Student: The target is the thiol reductase thioredoxin from Bacillaceae, with this sequence: MNEWTREKLLEEIEGEETLSVVYFYTPMCGTCGLASKMLNITKELFPNLVFGQIDVNYARELALKWEIESVPCVIVFYKGKLLEKKYALQSVEHLYHWFNELQSKIN

The starting nanobody, numbered sequentially like the target, is: QVKLEESGGGSVQAGGSLRLSCAASGHTFRIIVAGWFRQVPGKEREGVARIFVSDGSTWYADSVRDRFTISQDNAKNTVYLQMNSLKLEDTAIYYCTLLIRSRSSDPNAPFVWGQGTQVTVSS

The two are predicted to dock like this:
Amino acid sequence: MNEWTREKLLEEIEGEETLSVVYFYTPMCGTCGLASKMLNITKELFPNLVFGQIDVNYARELALKWEIESVPCVIVFYKGKLLEKKYALQSVEHLYHWFNELQSKIN
Amino acid sequence: QVKLEESGGGSVQAGGSLRLSCAASGHTFRIIVAGWFRQVPGKEREGVARIFVSDGSTWYADSVRDRFTISQDNAKNTVYLQMNSLKLEDTAIYYCTLLIRSRSSDPNAPFVWGQGTQVTVSS
């Protein structure tokens, strides 16, 4: 997944054609490595979605705005609006179902 | 490891049909998700259809909805893409992709990709 600055993140979530999936992490997070691995696998099934990641320490005001309480955290945006947010990234299979369901809803 | 054999591509006139096949073989594995992707040279690859094997749920790109059908034969570890009412814009290289789970090699083994099958639709 591409590493985003705060400014790049704000630009990408305004996309009107598809969902934007944003992964929030910190380098000190013990479980973020597994979450990142699962997301990188899952994203290959969704070439029509936009994926990016950001170290939450460089986006503290956005973490407050979106009420990010812990990492790893994944937020899905559509047309600049928070559609859903999840902390429990249980498996590639669960991520697949989640993104597939959301992709079907915006049709 | 798991190997893929793709077949069914070729040339067809607009309005025609083709059936792509993707057969997986190898030591003990399960197919979790099967999908078809396509790419026109010089353009981004796009998803065409996907199926979640355990419950049969499907997804289709809007451009192929109601014309293409993804299906599976778990006994043969084979996935099919039935393409009906083909249009000129369906011309592309089609790739089969399987997300697998295997206990014998790597429980996180991600994907097996096909070599690509050309589909050409002419008027």

Tutor: Every structure and every verdict on binding here is computed, not measured.

Student: What happens with Ile32→Asn, Val33→Ile and Phe52→Thr in the binder?

Tutor: The mutant underperforms the starting design in silico. Originally, Ile32 in CDR1 rests against the target's Glu93, Val33 against Leu45 and Tyr96, and Phe52 in CDR2 against Glu93, Tyr96 and His97. The mutant has no reliable pose, so its contacts are unknown, and no single mutation can be blamed.

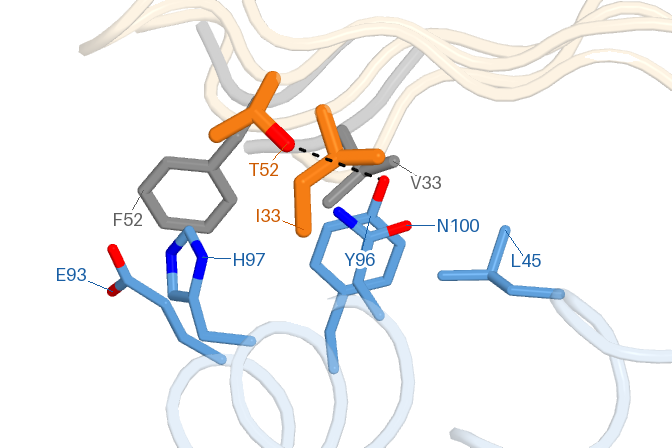
Phe52→Thr and Val33→Ile near the target's Leu45, Tyr96 and His97, with old side chains gray, new ones orange and target residues blue. Throughout, dashed lines are the polar contacts of just the one model drawn; some don't hold up in repeat predictions, and the text doesn't count them.

Student: What about Asn108→Asp in CDR3?

Tutor: That is a predicted loss. Asn108 only grazes the target's Lys37 and Ile41. A negative charge might seem suited to a nearby lysine, but the mutant cannot be placed with confidence, and such faint contacts do not explain why.

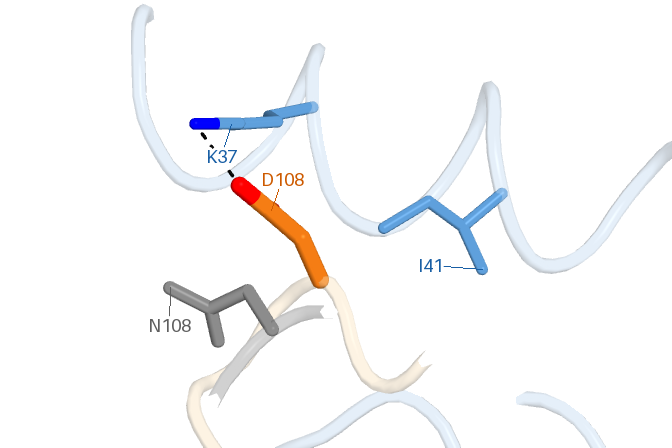
Asn108→Asp beside the target's Lys37 and Ile41.

Student: And Ile32→Val alone?

Tutor: It is expected to be a weaker binder, so the starting design remains the incumbent. Valine shortens the side chain that lies against the target's Glu93. Lost packing could matter, but there is no dependable pose to confirm it.

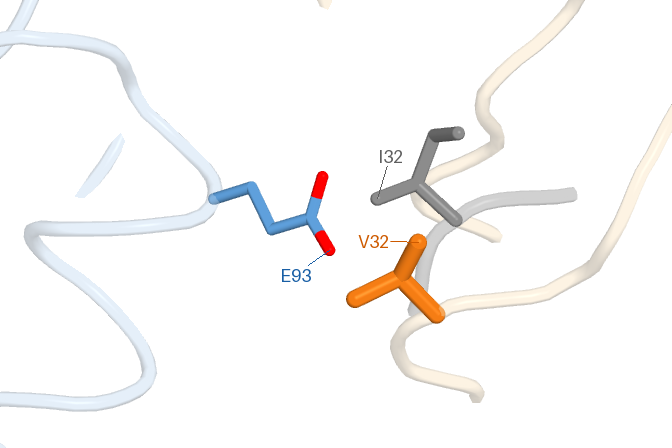
Ile32→Val next to the target's Glu93.

Student: Suppose Ile32→Val comes with Phe52→Arg and, in CDR3, Pro110→Glu.

Tutor: This mutant outperforms in silico and becomes the incumbent. Val32 still touches the target's Glu93. Arg52 gives up Phe52's contact there, but keeps the packing on Tyr96 and His97 and adds a hydrogen bond to His97. Glu110 makes no lasting contact, where proline touched Ile41. Meanwhile, the binder's Pro107 settles against the target's Leu34 and Ser91 and forms a backbone hydrogen bond with Val92. Since Val32 alone is unfavorable, the gain probably involves one or both of the other mutations.

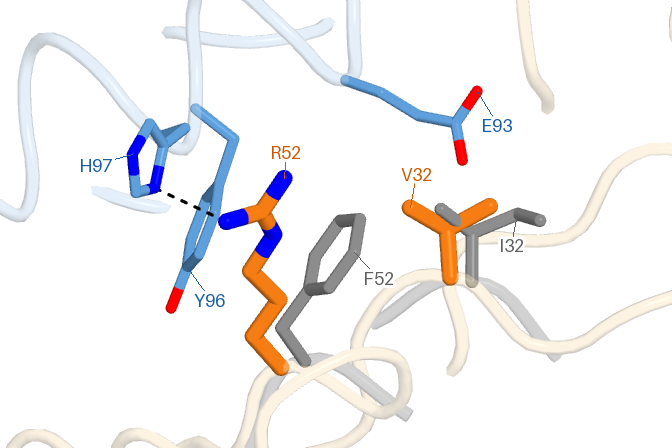
Phe52→Arg and Ile32→Val with the target's Glu93, Tyr96 and His97.

Student: How does Arg50→Trp in CDR2 fare?

Tutor: It is predicted to be severely damaging. Arg50 lies against the target's Leu45, Phe46 and Tyr96, and hydrogen-bonds to Tyr96, Asn100, Gln103 and the backbone of Leu45. The mutant has no trustworthy pose. I infer that a rigid indole cannot replace a flexible chain whose tip donates hydrogen bonds in several directions.

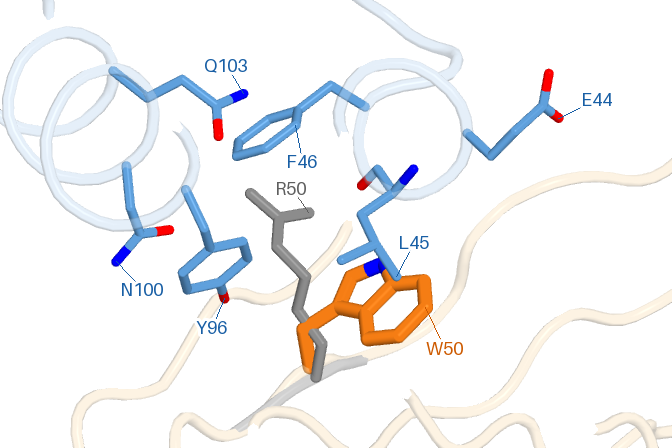
Arg50→Trp, laid onto the earlier design's pose, among the target's Leu45, Phe46, Tyr96, Asn100 and Gln103.

Student: What does Ala109→Pro do in CDR3?

Tutor: It brings a large predicted gain, and the new incumbent carries it. Proline packs against the target's Val92, as alanine does, while the binder's Pro107 loses its contacts with Leu34, Ser91 and Val92. The contacts alone therefore do not explain the gain. Proline restricts the backbone, so it may hold the loop in a favorable shape.

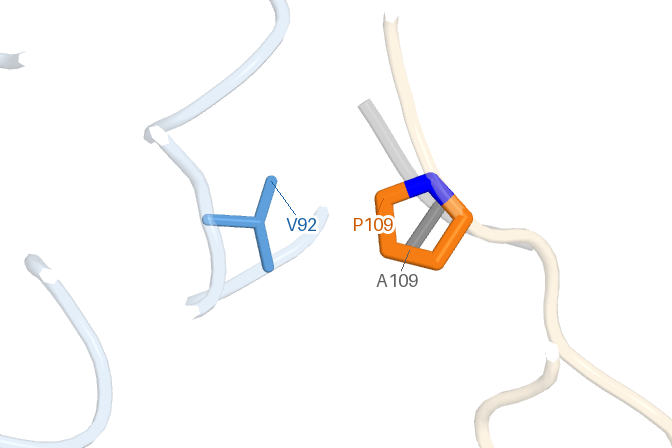
Ala109→Pro against the target's Val92.

Student: Take Arg50→Ile, Trp59→Thr and Phe111→Trp together.

Tutor: That mutant is far inferior by the score and has no credible pose. Isoleucine cannot make Arg50's side-chain hydrogen bonds. Threonine replaces the CDR2 tryptophan that packs against and hydrogen-bonds to the target's Gln103. In CDR3, Trp111 adds bulk where phenylalanine meets Ile41, Glu44 and Leu45. Losing Arg50 may be enough, but the effects cannot be separated.

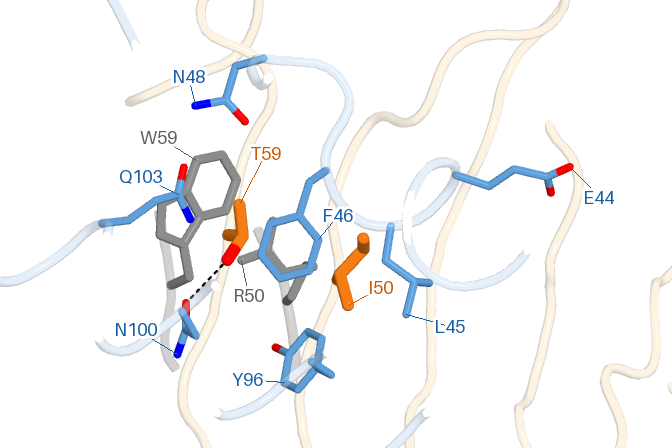
Arg50→Ile and Trp59→Thr near the target's Leu45, Tyr96, Asn100 and Gln103.

Student: And Phe111→Leu by itself?

Tutor: This is predicted to be advantageous, and it joins the incumbent. Leucine keeps phenylalanine's contacts with the target's Ile41, Glu44 and Leu45, and the binder's Leu99 now packs against Leu45 and Val92. A somewhat smaller hydrophobic side chain may let CDR3 sit more snugly on these helices.

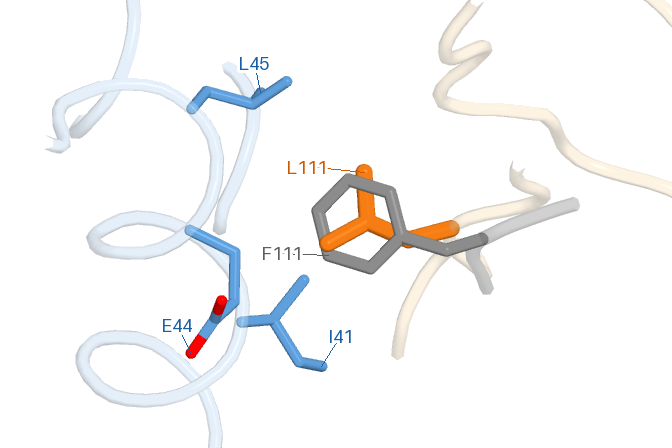
Phe111→Leu against the target's Ile41, Glu44 and Leu45.

Student: What about Arg101→Trp, Pro109→Met and Leu111→Val, all in CDR3?

Tutor: The combination underperforms in silico. Trp101 loses arginine's salt bridge to the target's Glu93 and finds no stable partner. Met109 still touches Val92, while Val111 keeps Glu44 and Leu45 but no longer reaches Ile41. The binder's Arg50, Arg52 and Asn108 also lose some packing. New salt bridges form, from the binder's Arg52 to Glu93 and its Asp106 to Lys37, and Pro107 meets Ile41, but these apparently do not compensate.

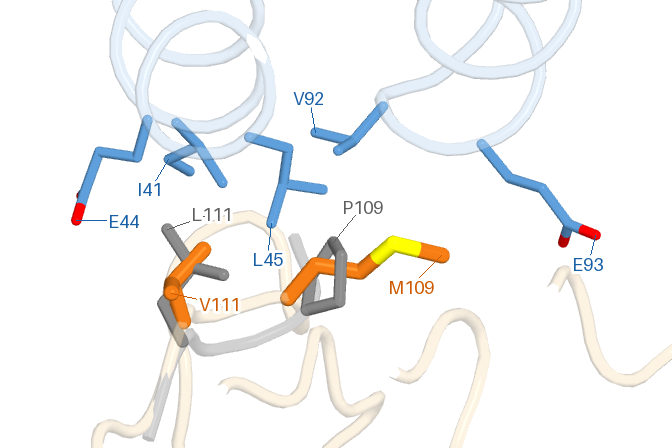
Leu111→Val and Pro109→Met near the target's Ile41, Glu44, Leu45 and Val92.

Student: How does Arg101→His compare with the incumbent?

Tutor: A weaker binder is expected. Histidine is shorter and mostly uncharged, and the salt bridge to the target's Glu93 disappears with no steady contact in its place. The binder's Asn108 also leaves Ile41, suggesting that the effect spreads along the loop.

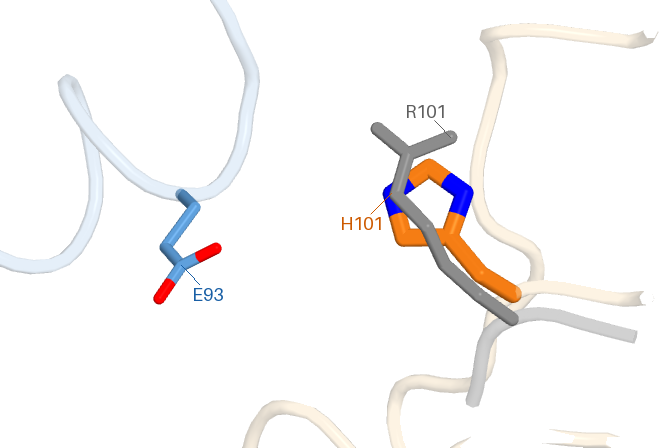
Arg101→His near the target's Glu93.

Student: And Arg101→Tyr?

Tutor: It is inferior by the score. Tyrosine packs against the target's Glu93 but cannot pair with its charge. The binder's Arg45 gains a salt bridge to the target's Glu44, while Leu111 loses Ile41. Simply touching Glu93 seems a poor substitute for what arginine does.

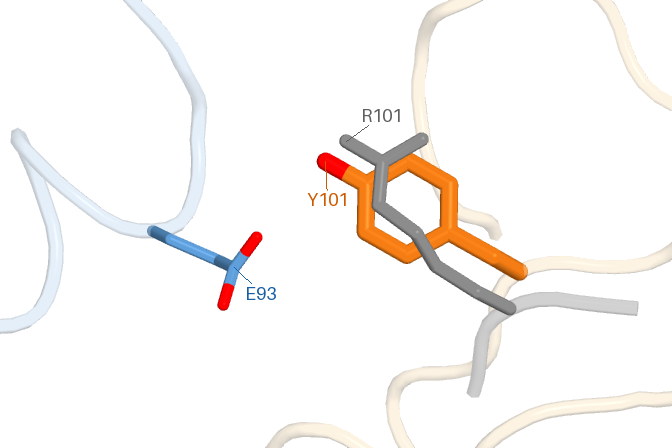
Arg101→Tyr beside the target's Glu93.

Student: What comes of Arg52→Pro, Thr97→Ser and Leu111→Phe?

Tutor: The result is a large predicted loss. Pro52 still contacts the target's Tyr96 and His97 but lacks the hydrogen bond to His97, which the binder's Ser54 now supplies. In CDR3, Ser97 loses threonine's marginal touch on Leu45, and Phe111 meets the same residues as leucine. The binder's Phe37, Arg50 and Leu99 all stop packing on Leu45. Uncovering that leucine is a plausible cause, though no one mutation can be held responsible.

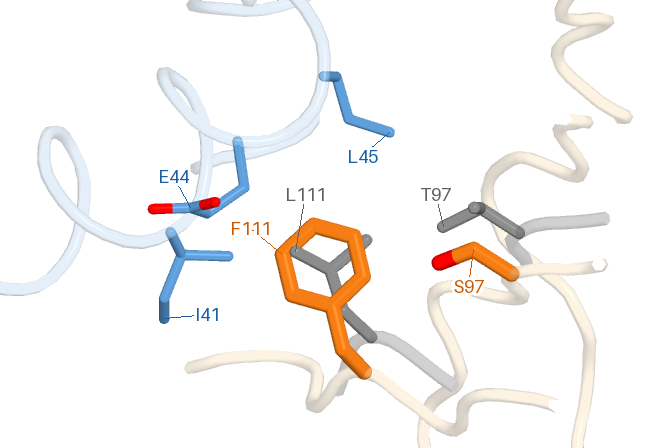
Leu111→Phe and Thr97→Ser near the target's Ile41, Glu44 and Leu45.

Student: Now consider Arg50→Trp, Leu99→Glu and Pro109→Ala.

Tutor: This mutant underperforms badly in silico, with no reliable pose. It removes Arg50's hydrogen-bonding tip, puts a charge where Leu99 meets the target's hydrophobic Leu45 and Val92, and undoes the favorable proline beside Val92. Arg50→Trp is severely damaging alone in the predictions, so this says little about Glu99 itself.

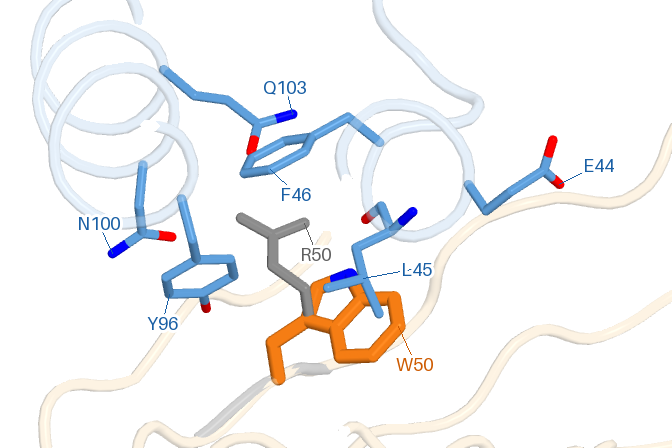
Arg50→Trp, overlaid on the earlier design's pose, near the target's Leu45, Phe46, Tyr96 and Gln103.

Student: What about just Leu99→Met?

Tutor: It is predicted to be tolerated, about level with the incumbent, which keeps leucine. Methionine packs against the same target residues, Leu45 and Val92. Either hydrophobic chain seems able to fill this space.

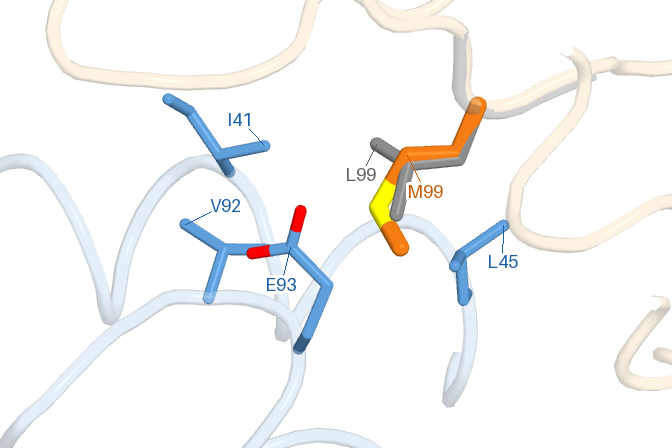
Leu99→Met with the target's Leu45 and Val92.

Student: And Thr97→Ile?

Tutor: The score is essentially unchanged, and threonine stays. Isoleucine turns a glancing touch on the target's Leu45 into real packing. Several binder residues already cover that leucine, so perhaps another adds little.

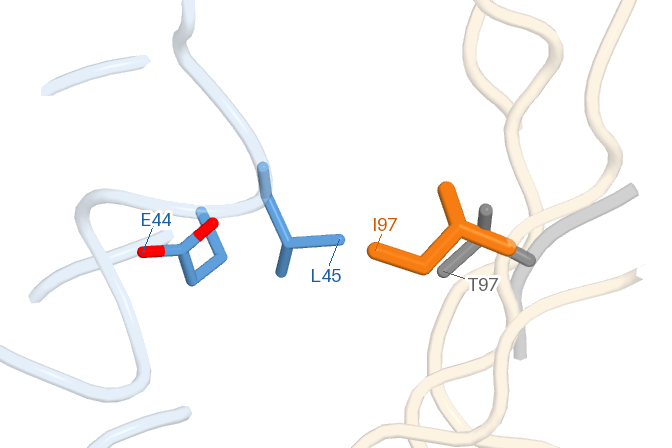
Thr97→Ile near the target's Glu44 and Leu45.

Student: How does Arg101→Lys fare?

Tutor: It gives a predicted loss. Lysine preserves the salt bridge to the target's Glu93, yet the binder's Asn108 loses its contact with Ile41. Charge alone is apparently not enough. Since histidine and tyrosine also fall short, arginine's reach and broad, flat tip may matter both for engaging Glu93 and for positioning the loop.

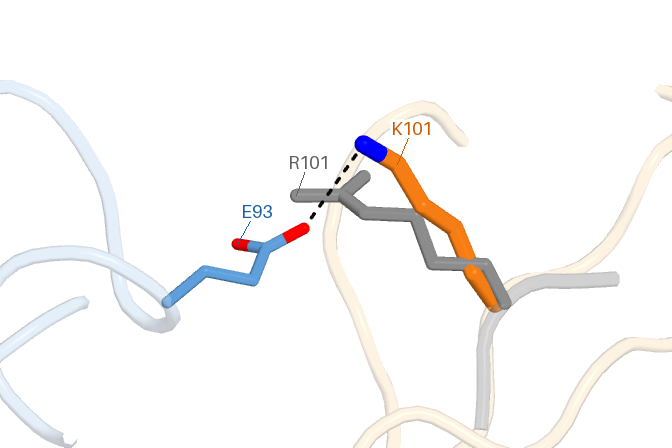
Arg101→Lys with the target's Glu93.

Student: What happens with Arg50→Ser?

Tutor: A much weaker binder is expected. Serine still touches and hydrogen-bonds to the target's Tyr96, but loses Leu45, Phe46, Asn100 and Gln103. The binder's Trp59 gains packing on Asn100 but loses its hydrogen bond to Gln103, while Arg52 leaves Tyr96 and Leu99 leaves Leu45. With both small and bulky replacements faring poorly, Arg50 appears to organize this part of the interface.

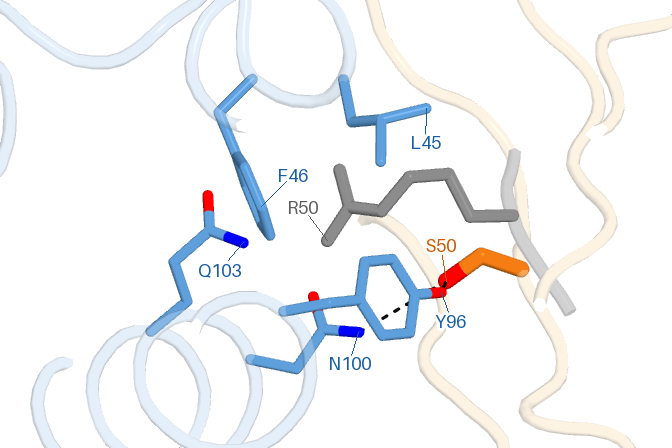
Arg50→Ser among the target's Leu45, Phe46, Tyr96, Asn100 and Gln103.

Student: Which design is best overall?

Tutor: The incumbent carrying Ile32→Val, Phe52→Arg, Ala109→Pro, Pro110→Glu and Phe111→Leu. It is far superior to the start by the score, and its interface is predicted with confidence. Its sequence is: QVKLEESGGGSVQAGGSLRLSCAASGHTFRIVVAGWFRQVPGKEREGVARIRVSDGSTWYADSVRDRFTISQDNAKNTVYLQMNSLKLEDTAIYYCTLLIRSRSSDPNPELVWGQGTQVTVSS

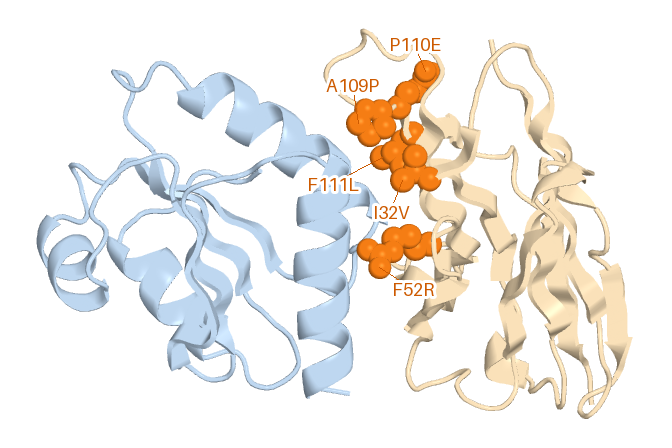
The whole final complex, with the target pale blue, the binder pale orange and side chains that differ from the start as orange spheres.

Student: So what does this target want from a binder?

Tutor: The predictions favor hydrophobic cover around the target's Leu45, supplied by the binder's Val33, Phe37, Leu99 and Leu111. Leucine is preferred to phenylalanine at binder position 111, while leucine and methionine serve about equally at 99. Proline at 109, against the target's Val92, is strongly favored over alanine.

They also favor arginine at binder position 50, linking the target's Leu45 backbone to Tyr96, Asn100 and Gln103, and at 101, pairing with Glu93. The binder's Arg52 and Trp59 add packing and hydrogen bonds at His97 and Gln103 respectively, though neither is tested alone.

By these predictions, avoid replacing Arg50 above all, and avoid swapping Arg101, even for lysine. Be wary of combinations that uncover the target's Leu45, and do not assume that an extra contact or salt bridge means a predicted gain.